# Mutating a minibinder against a bacterial HEPN domain-containing protein

The target is a bacterial HEPN domain-containing protein.

Target sequence: MAVAEALNQQGFIEDASSRIYYAMFYAAQALLKSENIEVGKHSAVESAVGYHFAKTGRIDPKYHRMFINARKLREIVDYDIQGEIIDRTAVLKIEDGREFVSVVKGIIKNLKESR

Starting binder sequence: MKEKKKEKKEKKKIKKRWKKLFEIRAEHFEFALELYEEVLELLIDTEEDNEEQIEELKEIFKEAKKDYNEFKETAKAIKK

Structure prediction before any mutation:
């Protein structure tokens, strides 16, 4: 109990779950940049991936949903710190982060080879 | 006596939940570092003009490593 409270008060629990999302975010930025798609705000990266890649079938739409869900799951994880429920479906899955980055790497590689 | 025993049982239950949360977050910390390295390699390997993004991610990775080391040290200190 004291260990959990001390680490939570320092923000380590929240910070750990946010870090995987940020990795996905920077991979998405690389994807957009590989097509010279300029995004003026960090908040526009998600919608730009949706518009330029998911809607056009260039990425399976499930990966765009993974990206959206990763952003949203941070709020749910913070709520679980209050000790009411630990729900594995509410926690950002490590496999989703890895799979998203892997797919993005593959798309970028293919785009580079097509030039 | 009965109430004190119930309180002790409740405390043990709460401790178990917090322990599980720690283990999940420790896994997330370790994985995030691994994933940042993969994305940094991606940015470097693409040969696009993304020097700004590379420097941003290097700083974020540096902060994440620092946070993970502090997490480990804090967990060690509290276990004692």
């Amino acid at each position: 109990m004291a260990v959990a409270e001390a680490l939570n008060q320092q923000g380590f629990i929240e910070d750990a779950s946010s870090r995987i999302y940020y990795a996905m975010f920077y991979a998405a930025q690389a994807l957009l940049k590989s097509e010279n798609i300029e995004v003026g705000k960090h908040s526009a990266v998600e919608s730009a991936v949706g518009y330029h890649f998911a809607k056009t079938g260039r990425i399976d739409p499930k990966y765009h949903r993974m990206f959206i869900n990763a952003r949203k799951l941070r709020e749910i994880v913070d709520y679980d710190i209050q000790g009411e429920i630990i729900d594995r479906t509410a926690v950002l899955k490590i496999e989703d982060g890895r799979e998203f980055v892997s797919v993005v790497k593959g798309i970028i590689k293919n785009l580079k080879e097509s030039r | 006596m009965k109430e004190k025993k119930k309180e002790k049982k409740e405390k043990k239950k709460i401790k178990k939940r917090w322990k599980k949360l720690f283990e999940i977050r420790a896994e997330h910390f370790e994985f995030a570092l691994e994933l940042y390295e993969e994305v940094l390699e991606l940015l470097i390997d693409t040969e696009e003009d993304n020097e700004e993004q590379i420097e941003e991610l290097k700083e974020i990775f540096k902060e994440a490593k620092k946070d993970y080391n502090e997490f480990k040290e804090t967990a060690k200190a509290i276990k004692k």

Every structure and outcome here comes from computer prediction, with nothing measured in the lab.

## Leu21Phe and Leu57Pro

Let's talk about Leu21Phe with Leu57Pro, a pair predicted to hurt binding. In the binder's first helix, Leu21 touches target Ile13 and Ile86, while phenylalanine keeps only Ile13. In the second helix, position 57 meets target Tyr26 either way. Proline lacks the backbone NH that a helix needs, which makes it a plausible culprit, but this candidate cannot separate the two mutations. Both are dropped.

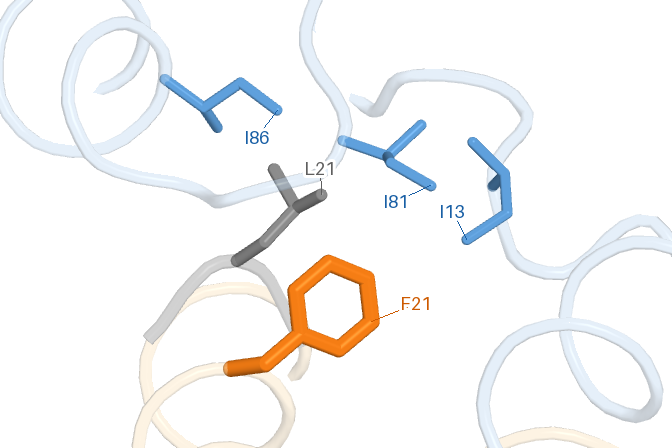
Leu21Phe near target Ile13, Ile81 and Ile86, with the old side chain in gray, the new one in orange and target residues in blue. Only one of the repeated predictions is pictured each time, with dashes for its possible hydrogen bonds; only those that persist from model to model count as bonds in the text.

## Arg25Tyr and Phe31Tyr

The predicted effect of Arg25Tyr plus Phe31Tyr, both in the first helix, is negative. Tyr25 adds contact with target Phe12 but loses arginine's hydrogen bond to the backbone of target Ile13. Tyr31 keeps target Ile94 and Arg98 while leaving Ile20 and Gly97. The lost bond or a hydroxyl in a largely nonpolar patch could be responsible, and neither mutation stays.

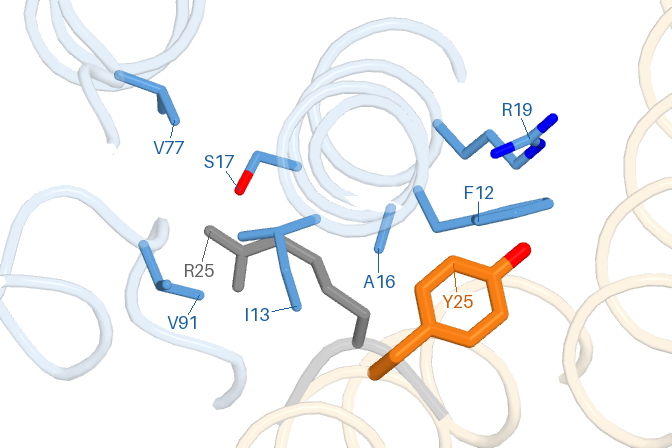
Arg25Tyr with target Phe12, Ile13, Ala16 and Arg19.

## Phe31Val

The Phe31Val candidate is built from the best design so far, still the starting sequence, and is predicted to be the stronger binder. Valine also keeps only target Ile94 and Arg98, but now binder Glu27 reaches Ile94 and binder Leu35 reaches Arg98. My inference is that removing the ring lets the neighboring helix turns settle against the target. Val31 is carried forward.

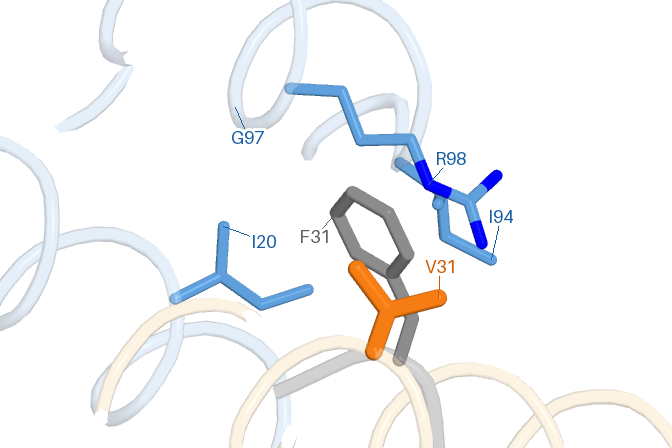
Phe31Val with target Ile20, Ile94, Gly97 and Arg98.

## Leu21Ile

Modelled binding is evaluated for Leu21Ile, which neither helps nor hurts. In the best design so far, Leu21 rests against target Tyr79, whereas isoleucine only grazes target Ile13, Ile85 and Asp87. Such changeable partners suggest a loosely fitted edge of the interface. Leucine stays.

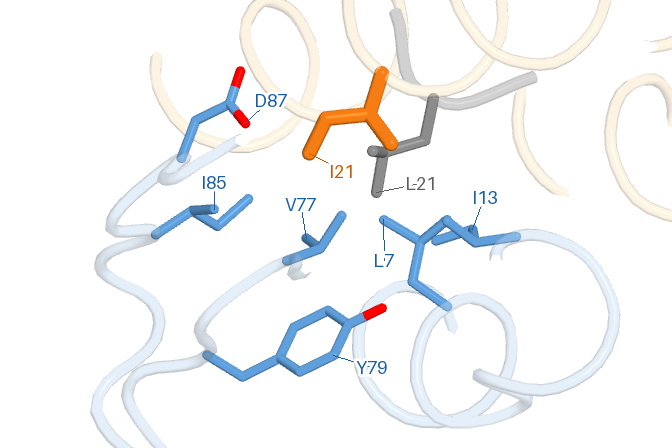
Leu21Ile with target Ile13, Tyr79, Ile85 and Asp87.

## Leu35Ile

For this binder, Leu35Ile is predicted to hinder binding severely. Both residues sit in the first helix against target Ala23, Gly97, Arg98 and Val101, so the contacts alone don't explain the drop. Isoleucine branches closer to the backbone, and that shape may fit poorly where the target's small alanine and glycine allow a close approach. Leu35 is retained.

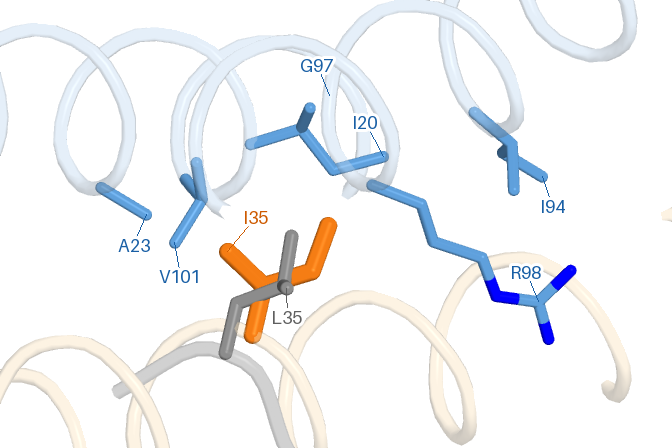
Leu35Ile with target Ala23, Gly97, Arg98 and Val101.

## Ala64Met

Next is Ala64Met, and the prediction is that it hurts binding badly. Ala64, in the second helix, only brushes target Arg19, while methionine presses against it. Binder Gln53 also loses contact with target Tyr26. A long side chain probably crowds the arginine and offers its charged tip no good partner. The mutation is dropped.

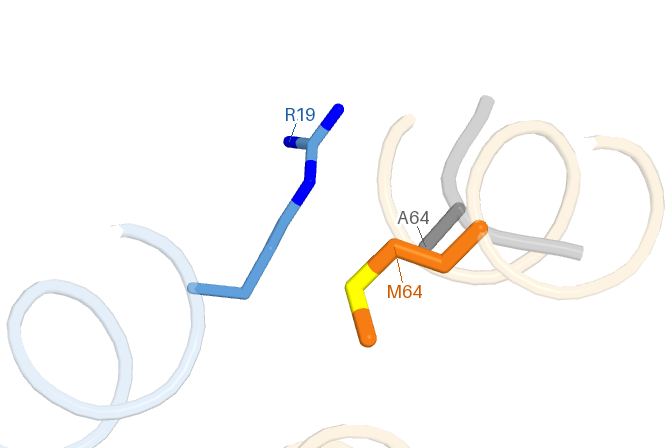
Ala64Met beside target Arg19.

## Ile14Leu and Ile78Val

The computed effect of Ile14Leu with Ile78Val is about neutral. These positions lie toward opposite ends of the binder chain, and neither holds a lasting target contact before or after. Conservative swaps there presumably give the target little to notice, and neither is kept.

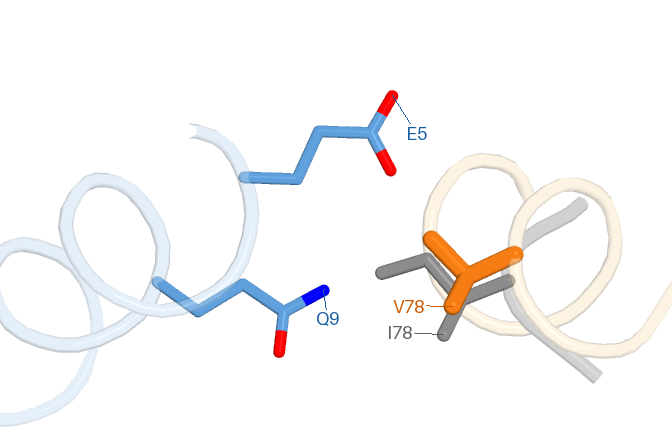
Ile78Val with target Glu5 and Gln9.

## Arg17Phe and Glu27Leu

Made from the best design so far, the candidate with Arg17Phe and Glu27Leu is predicted to be neither clearly stronger nor weaker. Along the first helix, position 17 trades target Tyr79 for Gly83, and position 27 stays against target Ile94. The binder also shifts on the target, which complicates any reading of the individual contacts. The extra hydrophobicity brings no evident gain and is not adopted.

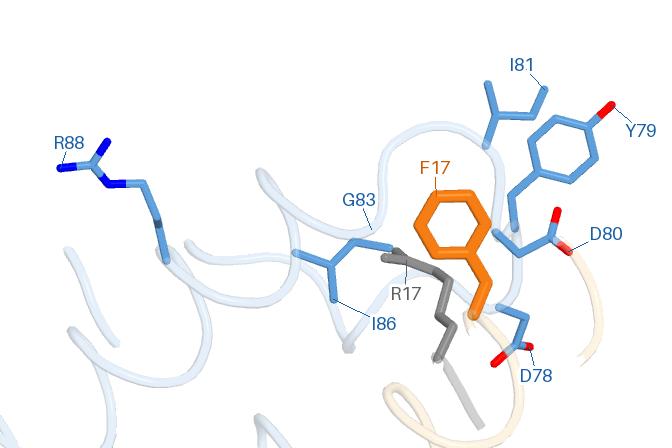
Arg17Phe with target Tyr79, Ile81 and Gly83.

## Leu35Ile and Glu56Asp

Evaluating Leu35Ile together with Glu56Asp gives a large predicted loss of binding. This time Ile35 loses target Val101, and the salt bridge from binder Glu38 to target Lys105 disappears. In the second helix, the shorter Asp56 gives up glutamate's hydrogen bond to target Tyr26 and hardly reaches the ring. Leu35Ile already causes a large drop alone, so the cost of Glu56Asp remains unknown. Both are discarded.

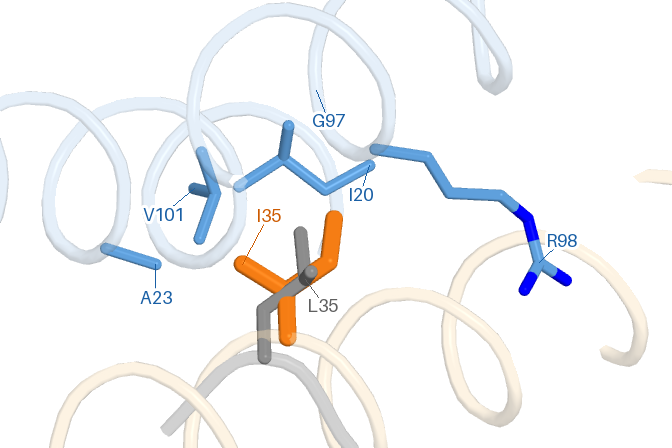
Leu35Ile with target Ile20, Ala23, Gly97, Arg98 and Val101.

## Phe22Ser

For this binder, Phe22Ser is predicted to be roughly binding-neutral. Neither the ring nor the small polar serine makes a consistent target contact from this spot in the first helix, which probably explains why so drastic a swap matters so little. Phe22 remains.

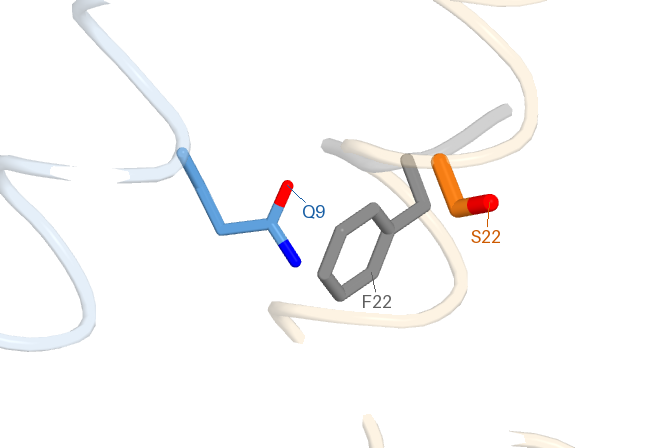
Phe22Ser with target Gln9.

## Gln53Val

Now consider Gln53Val, which is not expected to change binding appreciably. Gln53, early in the second helix, touches target Tyr26 and hydrogen-bonds to target Lys33. Valine cannot make that bond, but it keeps Tyr26 and adds target Gln29, while binder Glu56 gains a hydrogen bond to target His42. The changes may simply balance, and glutamine stays.

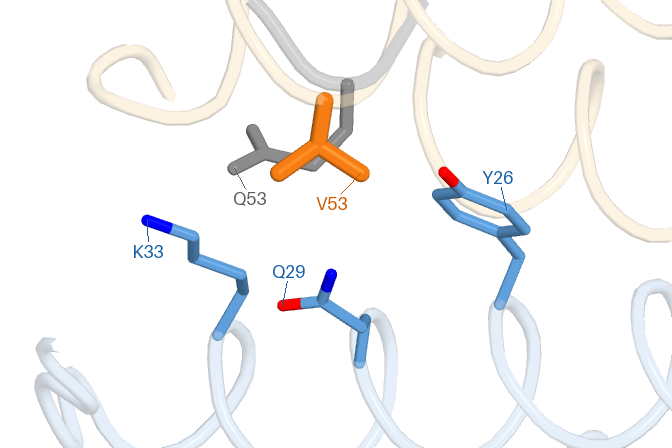
Gln53Val with target Tyr26, Gln29 and Lys33.

## Trp18Ser

The effect of Trp18Ser on predicted binding is essentially neutral. In the best design so far, this first-helix tryptophan only skims target Leu7, and serine has no regular partner. A large hydrophobic residue presumably contributes little when it is hardly buried against the target. The design keeps Trp18.

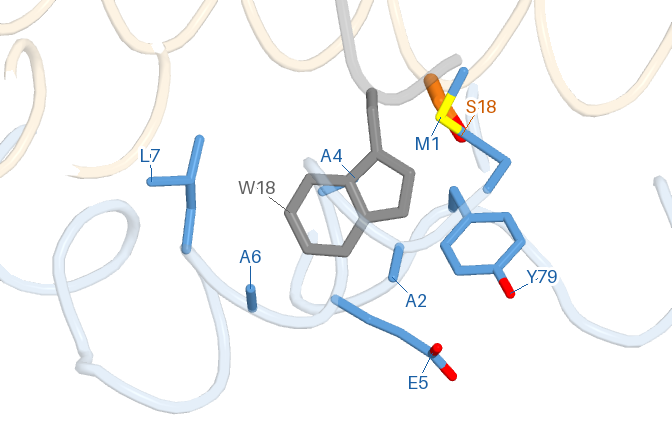
Trp18Ser with target Ala4, Leu7 and Tyr79.

## His28Tyr

The His28Tyr candidate, built on the best design so far, comes out as the stronger binder in the prediction. His28, in the first helix, lies against target Ala16, Ile20, Val91 and Ile94 and hydrogen-bonds to the backbone of target Leu92. Tyrosine keeps a bond to that backbone and exchanges Val91 for Ser17. Binder Leu21 and Phe22 also pick up target Gln9 and Phe12, respectively.

The larger ring likely fills this mostly nonpolar site better while still offering a polar tip to the target loop. Tyr28 joins Val31 in the design.

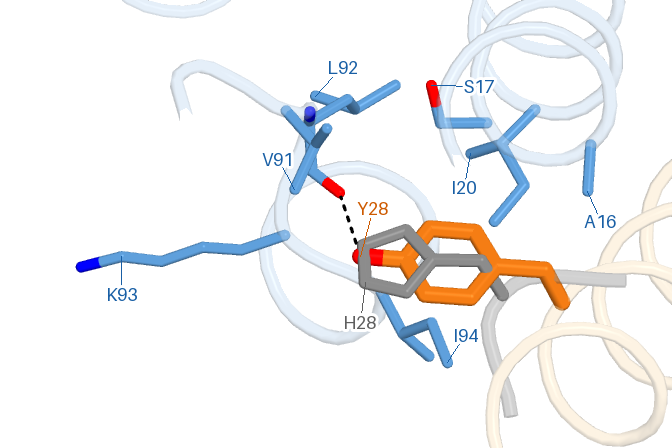
His28Tyr with target Ala16, Ser17, Ile20, Val91, Leu92 and Ile94.

## Tyr36Phe

Binding is modelled for Tyr36Phe, and the mutation hurts it. The ring, in the first helix, still contacts target Arg19, Tyr22 and Ala23, but without the hydroxyl it cannot hydrogen-bond to the Arg19 backbone. Binder Phe29 also loses contact with Arg19. The bond seems to help seat this particular design, so tyrosine stays.

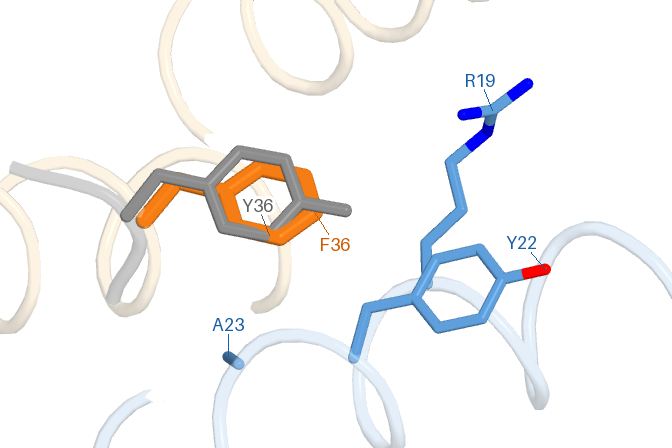
Tyr36Phe with target Arg19, Tyr22 and Ala23.

## Arg25Ala and Gln53Asn

For this binder, Arg25Ala combined with Gln53Asn is about neutral for predicted binding. Ala25 still touches target Phe12 but loses arginine's hydrogen bond to that residue's backbone and its salt bridge to target Asp15. Asn53 keeps target Tyr26 and adds a hydrogen bond to target Gln29. A gain could be masking a loss, though the pair cannot show that. Neither is carried forward.

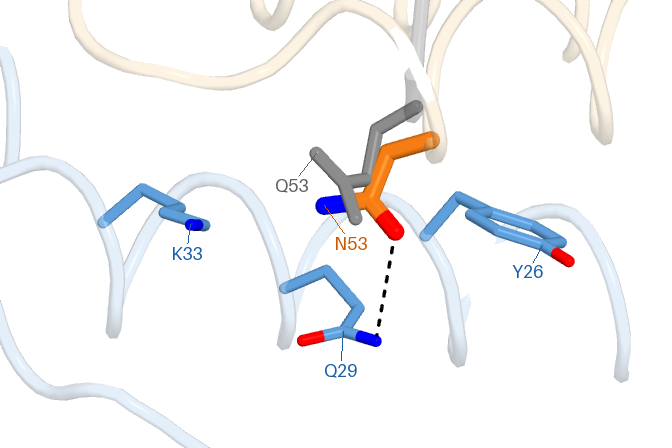
Gln53Asn with target Tyr26, Gln29 and Lys33.

## Glu48Asp

Let's look at Glu48Asp, which leaves predicted binding about where it is. From the loop between the binder's helices, Glu48 lightly touches target Lys33 and Asn36. Aspartate sits against Lys33 and forms a salt bridge with target Lys112, but the backbone of binder Asp45 loses its hydrogen bond to that same lysine. This looks like an even trade, and Glu48 is retained.

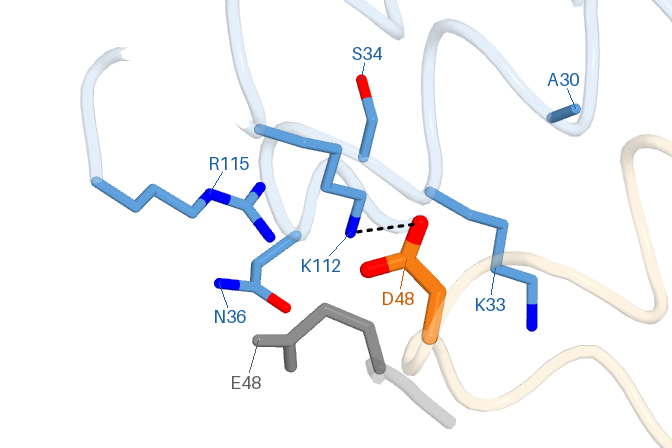
Glu48Asp with target Lys33, Asn36 and Lys112.

## Ala64Thr and Thr74Leu

The predicted effect of Ala64Thr plus Thr74Leu, both in the second helix, is positive. Thr64 turns alanine's glancing contact with target Arg19 into a hydrogen bond, and binder Phe29 gains contact with target Ala16. Position 74 has no stable target contact either way.

A compact hydroxyl-bearing residue plausibly suits Arg19 where the long methionine does not. However, leucine favors helices more than threonine and could be steadying the binder, so neither mutation can take sole credit. Both are carried forward.

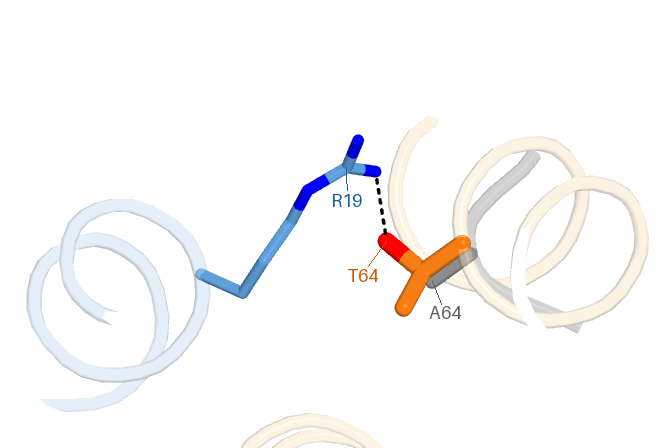
Ala64Thr beside target Arg19.

## Tyr36Phe with Thr64 and Leu74 in place

Built from the updated best design so far, the Tyr36Phe candidate is predicted to bind about as well as its parent. It again loses the hydrogen bond to the backbone of target Arg19 while keeping contact with Arg19, Tyr22 and Ala23. Perhaps Thr64, now also holding Arg19, makes the hydroxyl dispensable. The same mutation can evidently fare differently as its surroundings change. Tyr36 stays.

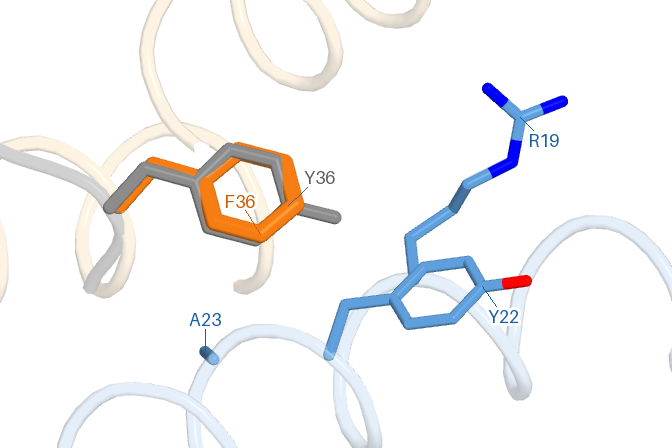
Tyr36Phe with target Arg19, Tyr22 and Ala23.

## Arg25Ala

Evaluated on its own, Arg25Ala hurts predicted binding. Arg25 lies against target Phe12 and Ala16, hydrogen-bonds to the Phe12 backbone and forms a salt bridge with target Asp15. Alanine keeps only faint contact with Phe12 and Ala16, and binder Leu21 loses Phe12 too.

Arginine's interactions apparently outweigh its closeness to the like-charged target Arg19. The earlier neutral result involves both Gln53Asn and a different parent, so either could account for the difference. Arg25 is kept.

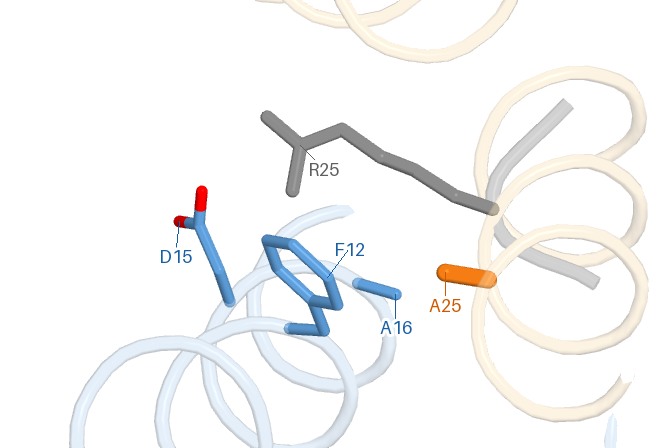
Arg25Ala with target Phe12, Asp15 and Ala16.

## What this target wants from a binder

The best design overall carries His28Tyr, Phe31Val, Ala64Thr and Thr74Leu. It is predicted to bind far better than the starting sequence, with a confidently modelled interface.

Final binder sequence: MKEKKKEKKEKKKIKKRWKKLFEIRAEYFEVALELYEEVLELLIDTEEDNEEQIEELKEIFKETKKDYNEFKELAKAIKK

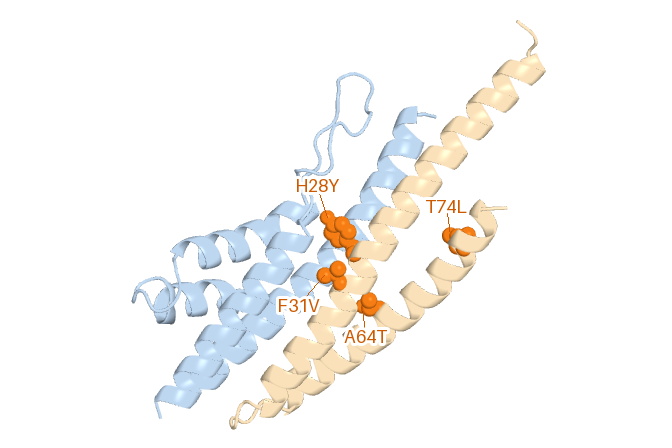
The whole final complex, with the target in pale blue, the binder in pale orange and side chains that differ from the start as orange spheres.

The predictions favor a closely fitted first helix. Position 28 prefers tyrosine to histidine, with its ring against target Ala16, Ile20 and Ile94 and a hydrogen bond to the Leu92 backbone. Position 31 does better with a compact valine than with phenylalanine, and position 35 wants leucine against target Ala23, Arg98 and Val101. Binder Val39, Leu42 and Leu43 extend this hydrophobic stripe, while Glu34 and Glu38 pair with target Arg98 and Lys105, though none of these is tested by mutation.

Around target Asp15 and Arg19, the predictions favor well-placed polar groups. That means arginine at binder position 25 and threonine at 64, the latter supported only in combination with Leu74. Tyrosine is the safer choice at 36, although its hydroxyl matters in just one of the two backgrounds. Further along, binder Glu56, Leu57 and Ile60 gather around target Tyr26.

Binder positions 14, 17, 18, 21, 22, 27, 48, 53 and 78 each tolerate a substitution in the designs where it is tried, with no predicted gain. The clearest things to avoid are isoleucine at 35 and methionine at 64. Proline within the second helix and tyrosines at 25 and 31 are also suspect, though they appear only in paired mutations. Overall, the predictions favor side chains that match the shape and polarity of their site over ones that merely add contacts.